# Mutating a nanobody against adenine phosphoribosyltransferase

The starting design was a nanobody (VHH) modelled against adenine phosphoribosyltransferase from Chromohalobacter salexigens, with its CDR3 lying along a target strand and its CDR2 against a neighbouring loop.

Target sequence: MSIYGDYIKSVIRTVPDWPQPGVNFRDITPVLQNSAAFRKLIDSFVHRYQELNLDAIAAIDARGFIIGAPVAYELGCSFVPVRKKGKLPFKTISETYTLEYGASTVELHSDAFREGDRILVMDDLIATGGTMLAAASLIQRSGGQVVETATIIDLPELGGAQKIRDAGHGVFAVCTFTENE

Starting nanobody: QVQLQESGGGLVQAGGSLRLSCTTSGFTGSVNAMSWFRQAPGEEREFVGAINVARGLTDYADSVKGRFTISRDNAKNTFYLQMNSLKTEDTAVYYCAKPKQGSSFNLLDFFGYWGQGTQVTVSS

Folding the sequences together gives this model.
Amino acid sequence: MSIYGDYIKSVIRTVPDWPQPGVNFRDITPVLQNSAAFRKLIDSFVHRYQELNLDAIAAIDARGFIIGAPVAYELGCSFVPVRKKGKLPFKTISETYTLEYGASTVELHSDAFREGDRILVMDDLIATGGTMLAAASLIQRSGGQVVETATIIDLPELGGAQKIRDAGHGVFAVCTFTENE
Amino acid sequence: QVQLQESGGGLVQAGGSLRLSCTTSGFTGSVNAMSWFRQAPGEEREFVGAINVARGLTDYADSVKGRFTISRDNAKNTFYLQMNSLKTEDTAVYYCAKPKQGSSFNLLDFFGYWGQGTQVTVSS
């Protein structure tokens, strides 16, 4: 848990029964719209990673970009977008991953990393973990070293963080939500 | 383990009715919310309808409004999809799914528990 985890959690809005009955949507927009909260959110990642010698942030489309870009800027490292298939121009490498309801594919540029680059993988939320694992696999296939995966929200009851750890990667989350919150 | 199991699918003529069941087991406490989805061959899985019994809320896809109704058996944690005035376009595998929580704009990402599906075939 970060030093601001309880604060950030308190600013996140829960919208019950949206977009459908029975869904609890965890809305990070109030964090983004509050400049003090947004700074503390970014600082949570910067404080954790500033001495780990990261070469790049690989951020997942599209909300991972919101946190990945300012973190990369503050750390003085590069930013690499990981996007859904077909969204990046130029040469890419891709990874297809299985969901409970189908499959999805993510890509990154084939020239994104040098061998041995130290990479943080970022997204806004970890649920089932598939996207994050696919991104980590792409980075490894590109010659990069995944230092950690990081997110604003972990949903531990969905098991994604554990799947990522079972694959050998660390997981950092600023805060967590259970279904009863 | 937690499980969702659909039943009640089959062959029916256009204009007919079917009732699908979704039986829940292994969950702690009562299950108060359930969603139904369907998938035709070669298509993406699409939303059919949802209920939150605890808050008295329902929602339905435009294509099924007025024809399909979701309900729950209070005593048994079984959810139903009553399908009336069936059309050939309703032919699909039907799934129940228990909603969780999330922040994605992809609806399917809010569902981590799915049944195995039941086939509904509507003949002309």

Numbering runs sequentially along each chain, without an antibody scheme. In CDR3, G102 paired its backbone with target N24 and R26, while F110 rested on target P19, V23 and F25. CDR2 covered target D17, P21 and G22, and framework residues R45 and W114 leaned on target Y101.

The structures and the verdicts on binding all came from computation, with nothing measured. Each variant was compared with the reference, meaning the best design up to that point.

## 1. K98->H

My note on K98->H: probably a worse binder, going by the prediction. The CDR3 lysine had formed a salt bridge with target E179. Histidine is shorter and mostly uncharged, so it would be a poor substitute in that pairing. The variant could not be placed reliably on the target, however, which left that explanation a guess. K98 stayed.

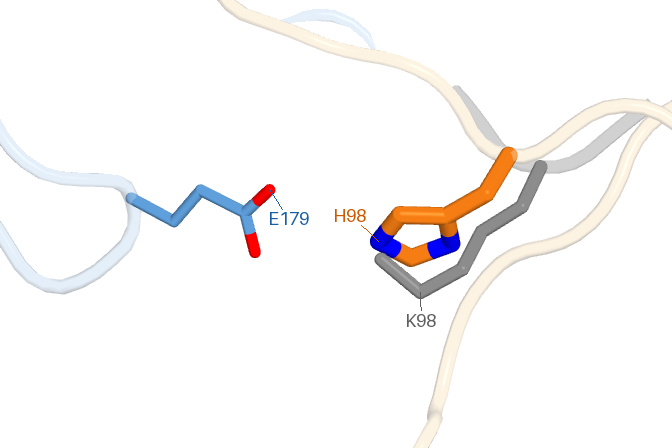
K98->H beside target E179, with the old side chain in gray, the new one in orange and the target in blue. Here and below, any dashes link polar atoms that lie close in one sampled model; some don't hold up in repeat predictions, and the text doesn't count them.

## 2. F105->D

The way I saw it, F105->D was a predicted gain for binding. The CDR3 phenylalanine had lain against target F25 and R63, whereas the aspartate only grazed R63. Next door, binder N106 picked up a hydrogen bond to target Y101. A negative charge may have suited the arginine's surroundings better than a bulky ring did. This variant became the reference.

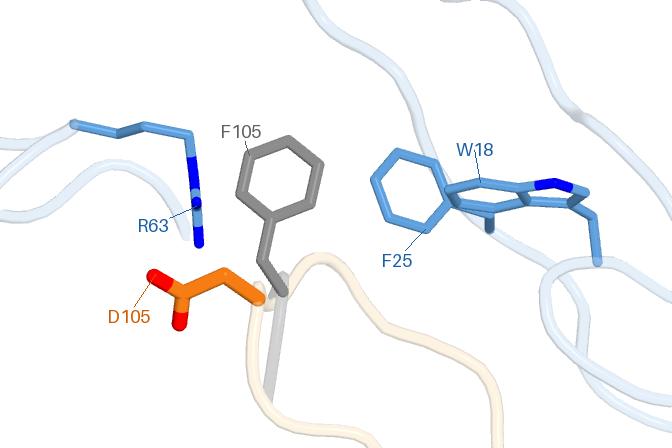
F105->D with target W18, F25 and R63.

## 3. G112->K

If I had to sum up the prediction for G112->K in a word, it'd be better. Glycine, late in CDR3, had hardly reached target E100. Lysine stretched to target L158, resting against it and hydrogen bonding to its backbone. That attachment apparently outweighed the loss of binder Q101's packing on target F177 and of binder N106's bond to target Y101. K112 was carried forward.

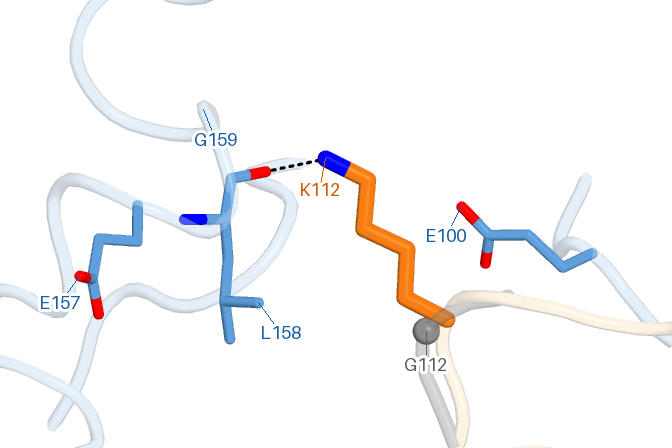
G112->K with target E100, E157, L158 and G159.

## 4. T58->K

T58->K went down as probably a neutral change in predicted binding. Threonine and lysine alike only brushed target P21, suggesting that this CDR2 side chain contributed little. The hydrogen bond from binder N106 to target Y101 returned without a clear benefit, and the reference kept T58.

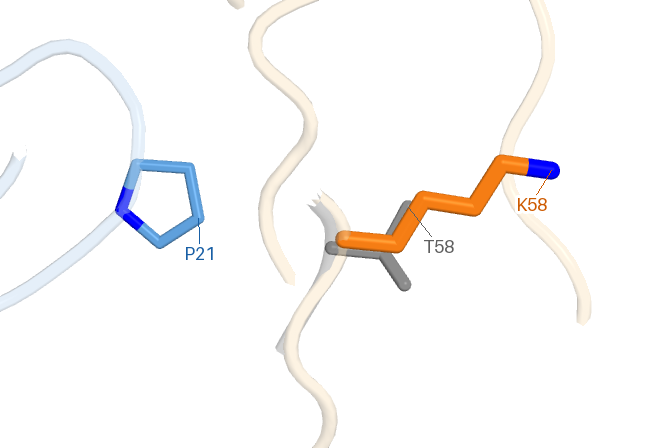
T58->K near target P21.

## 5. K100->V

I read K100->V as a gain for modelled binding. Both CDR3 residues sat against target L158, but valine offered that leucine a compact hydrophobic partner with less flexibility to lose, which may have been the advantage. Elsewhere, binder N106 regained its bond to target Y101, and a salt bridge that binder D105 had by then formed with target R63 disappeared. V100 joined the reference.

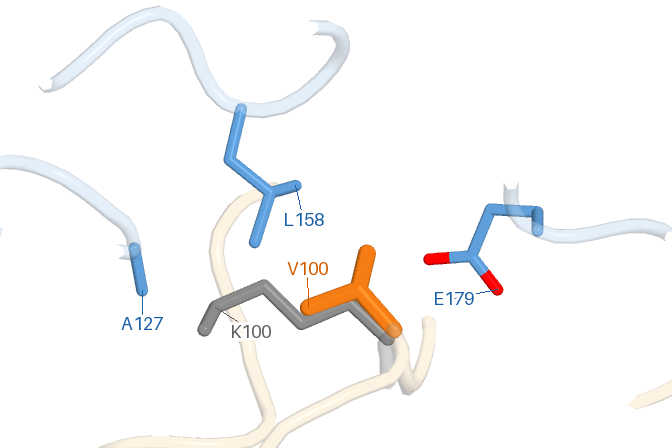
K100->V with target A127, L158 and E179.

## 6. A33->Q

In brief, the prediction for A33->Q was far worse. The small CDR1 alanine had scarcely met target G22, and glutamine pressed directly on it. Binder N52 lost its own contact with that glycine, and binder Q101 let go of target E179. Despite new contacts along CDR3, the longer side chain seemed to crowd the fit around the target loop. A33 was retained.

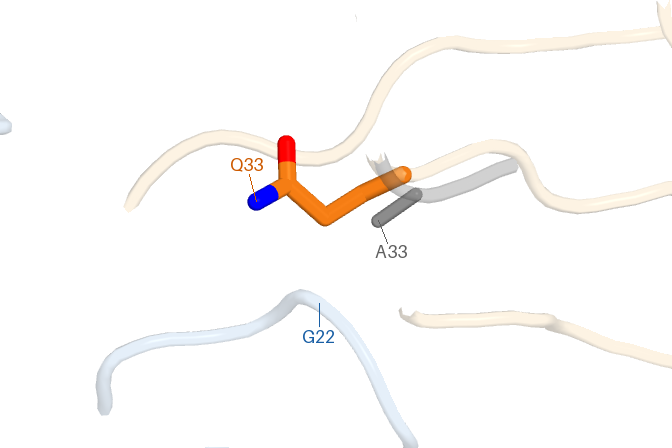
A33->Q next to target G22.

## 7. N52->T

For N52->T, the computed verdict was probably a worse binder. In CDR2, asparagine had hydrogen bonded to target D17 while lying against P21 and G22 of the same loop. Threonine kept only the proline contact. Its hydroxyl can form hydrogen bonds too, but presumably sat too close to the backbone to reach the aspartate. The mutation was dropped.

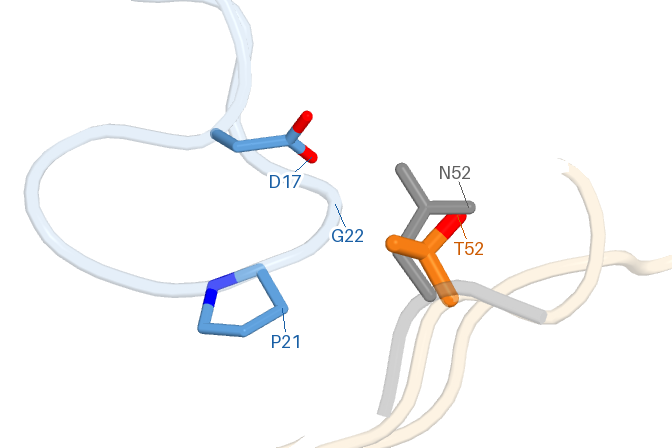
N52->T with target D17, P21 and G22.

## 8. G102->Y

To my eye, G102->Y was a large loss for predicted binding. Glycine had made backbone-to-backbone hydrogen bonds with target N24 and R26, and tyrosine held only N24. Binder L107 also came away from target Q20. I inferred that CDR3 ran too close to the target strand here to fit an aromatic ring and keep the pairing intact. Glycine remained.

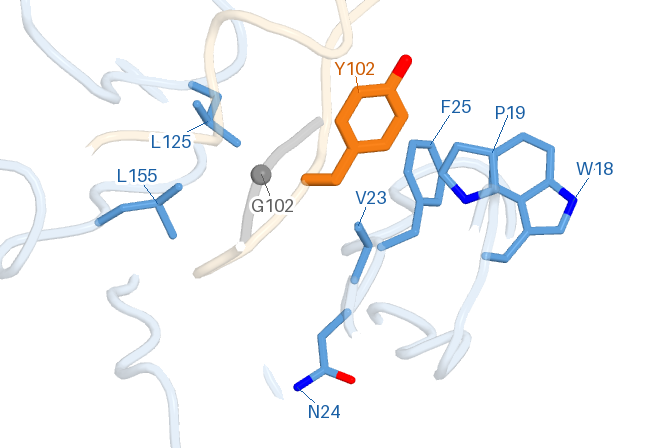
G102->Y with target residues including V23, N24, F25 and L125.

## 9. S104->W

Summed up, S104->W was much worse in the prediction. The CDR3 serine had only skimmed target F25 and R63. Tryptophan packed against both, reached target I28 and L32, and hydrogen bonded to target D27.

Its binder neighbour S103, though, lost both its contact with target F25 and its backbone bond to target R63. The large ring may have won its contacts by pushing the loop out of a better position, and it was not kept.

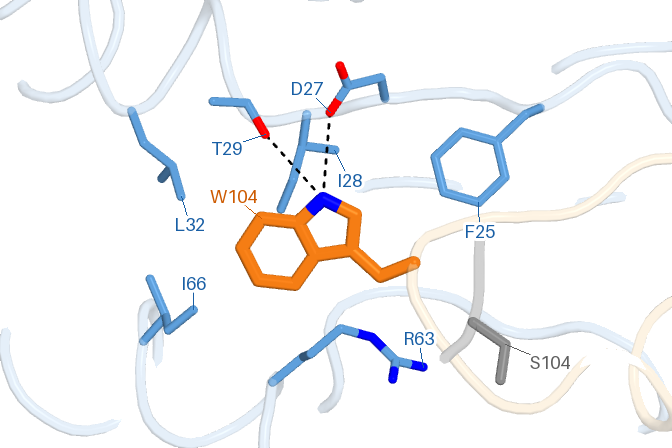
S104->W, with the old binder overlaid on the new pose, among target residues including F25, D27, I28, L32 and R63.

## 10. P99->N

My note on P99->N: predicted to be a far worse binder. Proline had nestled against target G22 and V23. Asparagine still touched V23 and added a hydrogen bond to the backbone of G22, but binder Q101 lost its packing on target N24 and its backbone bond to target E179. Proline's rigidity probably helped shape this stretch of CDR3, a role that extra contacts could not fill. P99 stayed.

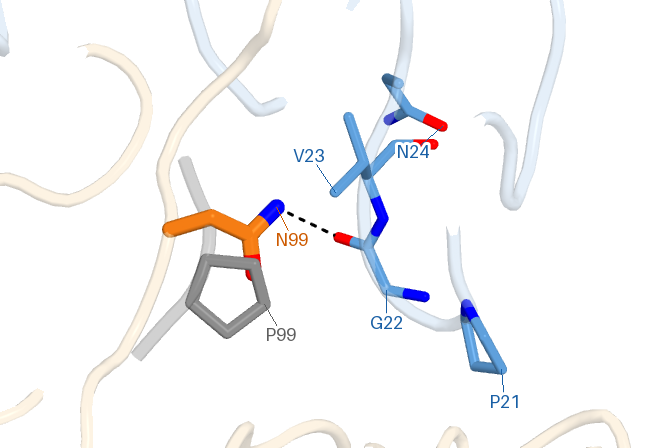
P99->N with target P21, G22, V23 and N24.

## 11. S103->W

As I saw it, S103->W was a heavy loss for computed binding. The CDR3 serine had touched target F25 and hydrogen bonded to the backbone of target R26. Tryptophan gave up that bond while spreading over target F25, R26, I28, R63 and D124, although its own backbone still bonded to R63. This partly polar site seemed to prefer a small, well-placed hydroxyl to bulk. The reference was unchanged.

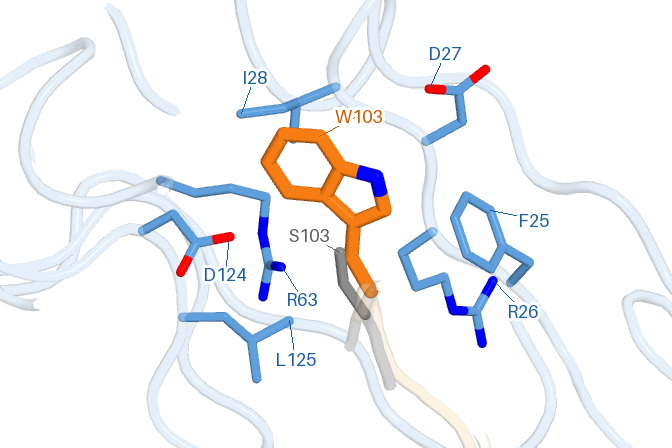
S103->W with target residues including F25, R26, I28, R63 and D124.

## 12. F110->V

The short version for F110->V was far worse predicted binding. Phenylalanine had spanned the hydrophobic patch formed by target P19, V23 and F25, and valine reached only V23. Binder S103 also shifted its packing from target F25 to R26 and L125. Valine was nonpolar but apparently too short to cover the patch from this CDR3 position, so F110 remained.

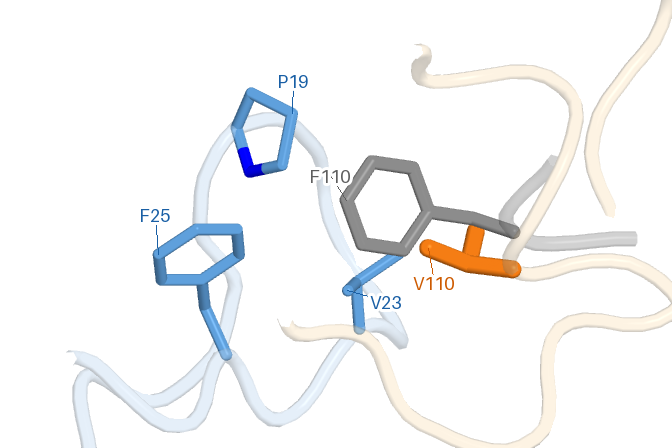
F110->V with target P19, V23 and F25.

## 13. F111->Y

F111->Y went down as probably a better binder in the model. This CDR3 phenylalanine had made no consistent contact with the target, while tyrosine lightly touched target Q20 and V23. In CDR2, D59 gained both a hydrogen bond and packing with target Q20. The added hydroxyl may therefore have helped indirectly, by settling the interface around that glutamine. Y111 entered the reference.

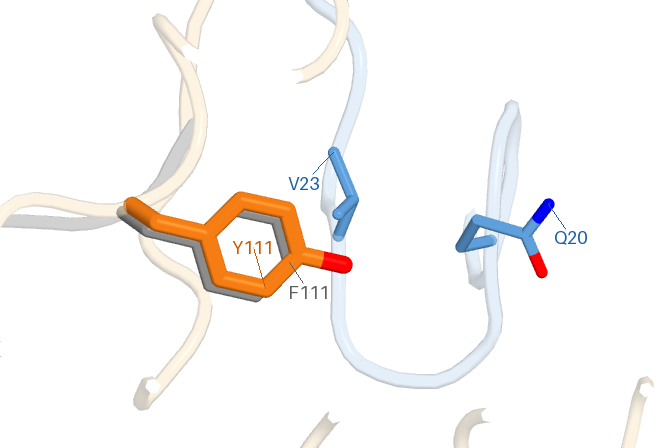
F111->Y with target Q20 and V23.

## 14. F110->S

I counted F110->S as a major loss for predicted binding. Like valine, serine kept target V23 and lost P19 and F25. CDR2 loosened too, with N52 no longer packed against target G22, nor D59 against target Q20. A small polar residue presumably left the hydrophobic patch poorly covered. The mutation was set aside.

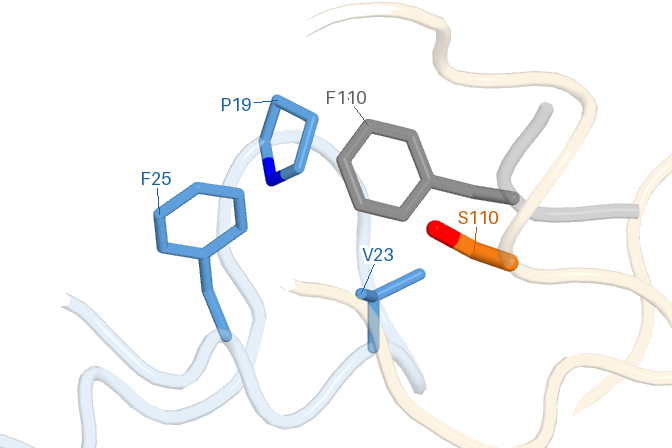
F110->S with target P19, V23 and F25.

## 15. F110->L

If I had to give the computed effect of F110->L one word, it'd be neutral. Leucine lost the ring's contact with target F25 but held both P19 and V23. Set beside valine and serine, this suggested that a hydrophobic side chain long enough to reach target P19 mattered more than aromaticity. With no clear gain, the reference kept phenylalanine.

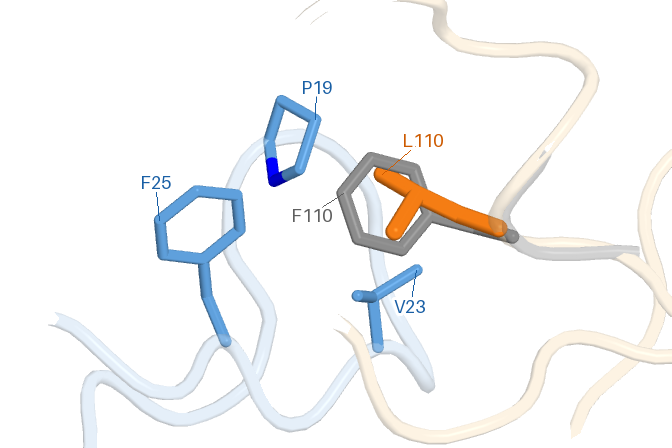
F110->L with target P19, V23 and F25.

## 16. L107->F

For L107->F, the prediction pointed to a much worse binder. The CDR3 leucine had rested on target Q20, whereas phenylalanine made only glancing contact with target P19 and Q20. Binder D59 lost its hydrogen bond and packing with that glutamine, and binder N52 came off target G22. The rigid ring probably fitted poorly and disturbed CDR2's hold on the loop. L107 stayed.

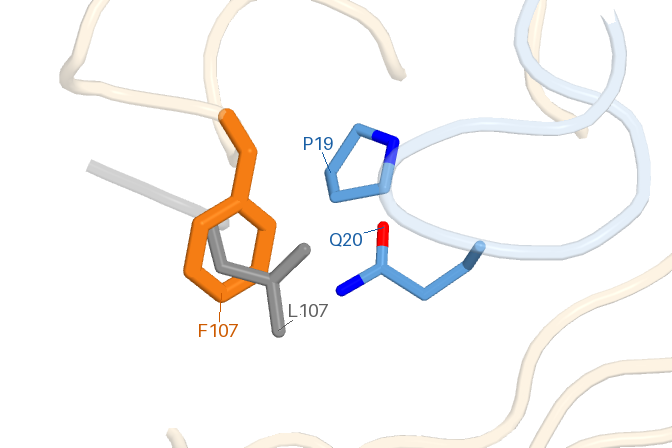
L107->F with target P19 and Q20.

## The best design and what the target favored

The best design combined F105->D + G112->K + K100->V + F111->Y. Its predicted binding was far better than that of the start, and its interface was modelled with confidence.

Final nanobody: QVQLQESGGGLVQAGGSLRLSCTTSGFTGSVNAMSWFRQAPGEEREFVGAINVARGLTDYADSVKGRFTISRDNAKNTFYLQMNSLKTEDTAVYYCAKPVQGSSDNLLDFYKYWGQGTQVTVSS

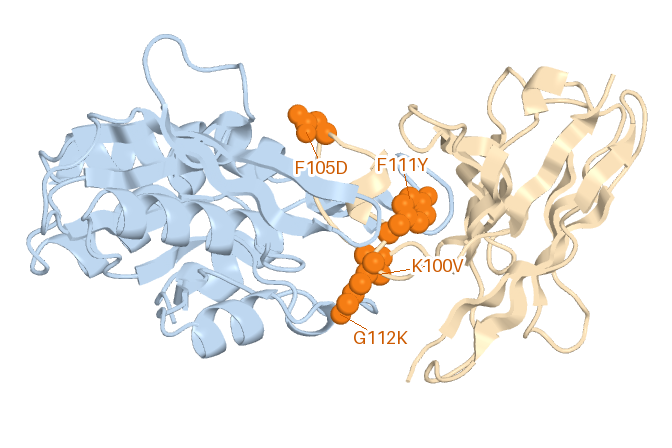
The whole final complex, with the target in pale blue, the binder in pale orange and the side chains that differ from the start as orange spheres.

The predictions favored a CDR3 fitted closely to the target strand from N24 to R26, with proline at 99, glycine at 102 and small serines at 103 and 104. Binder Q101 made extensive contacts there too, though it was never varied. On the target's D17 to V23 loop, they favored a sizeable hydrophobic residue at binder position 110 (phenylalanine or leucine), leucine at 107, tyrosine at 111 and a hydrogen-bonding asparagine at 52. Around that core, binder V100 and K112 suited target L158, and binder D105 was preferred to phenylalanine near target R63.

The changes to avoid, according to the predictions, were aromatic rings at binder positions 102 to 104 and 107, glutamine in place of the small A33, histidine at 98, asparagine at 99 and short side chains at 110. Added bulk fared poorly wherever it cost existing backbone hydrogen bonds, even when it touched more of the target.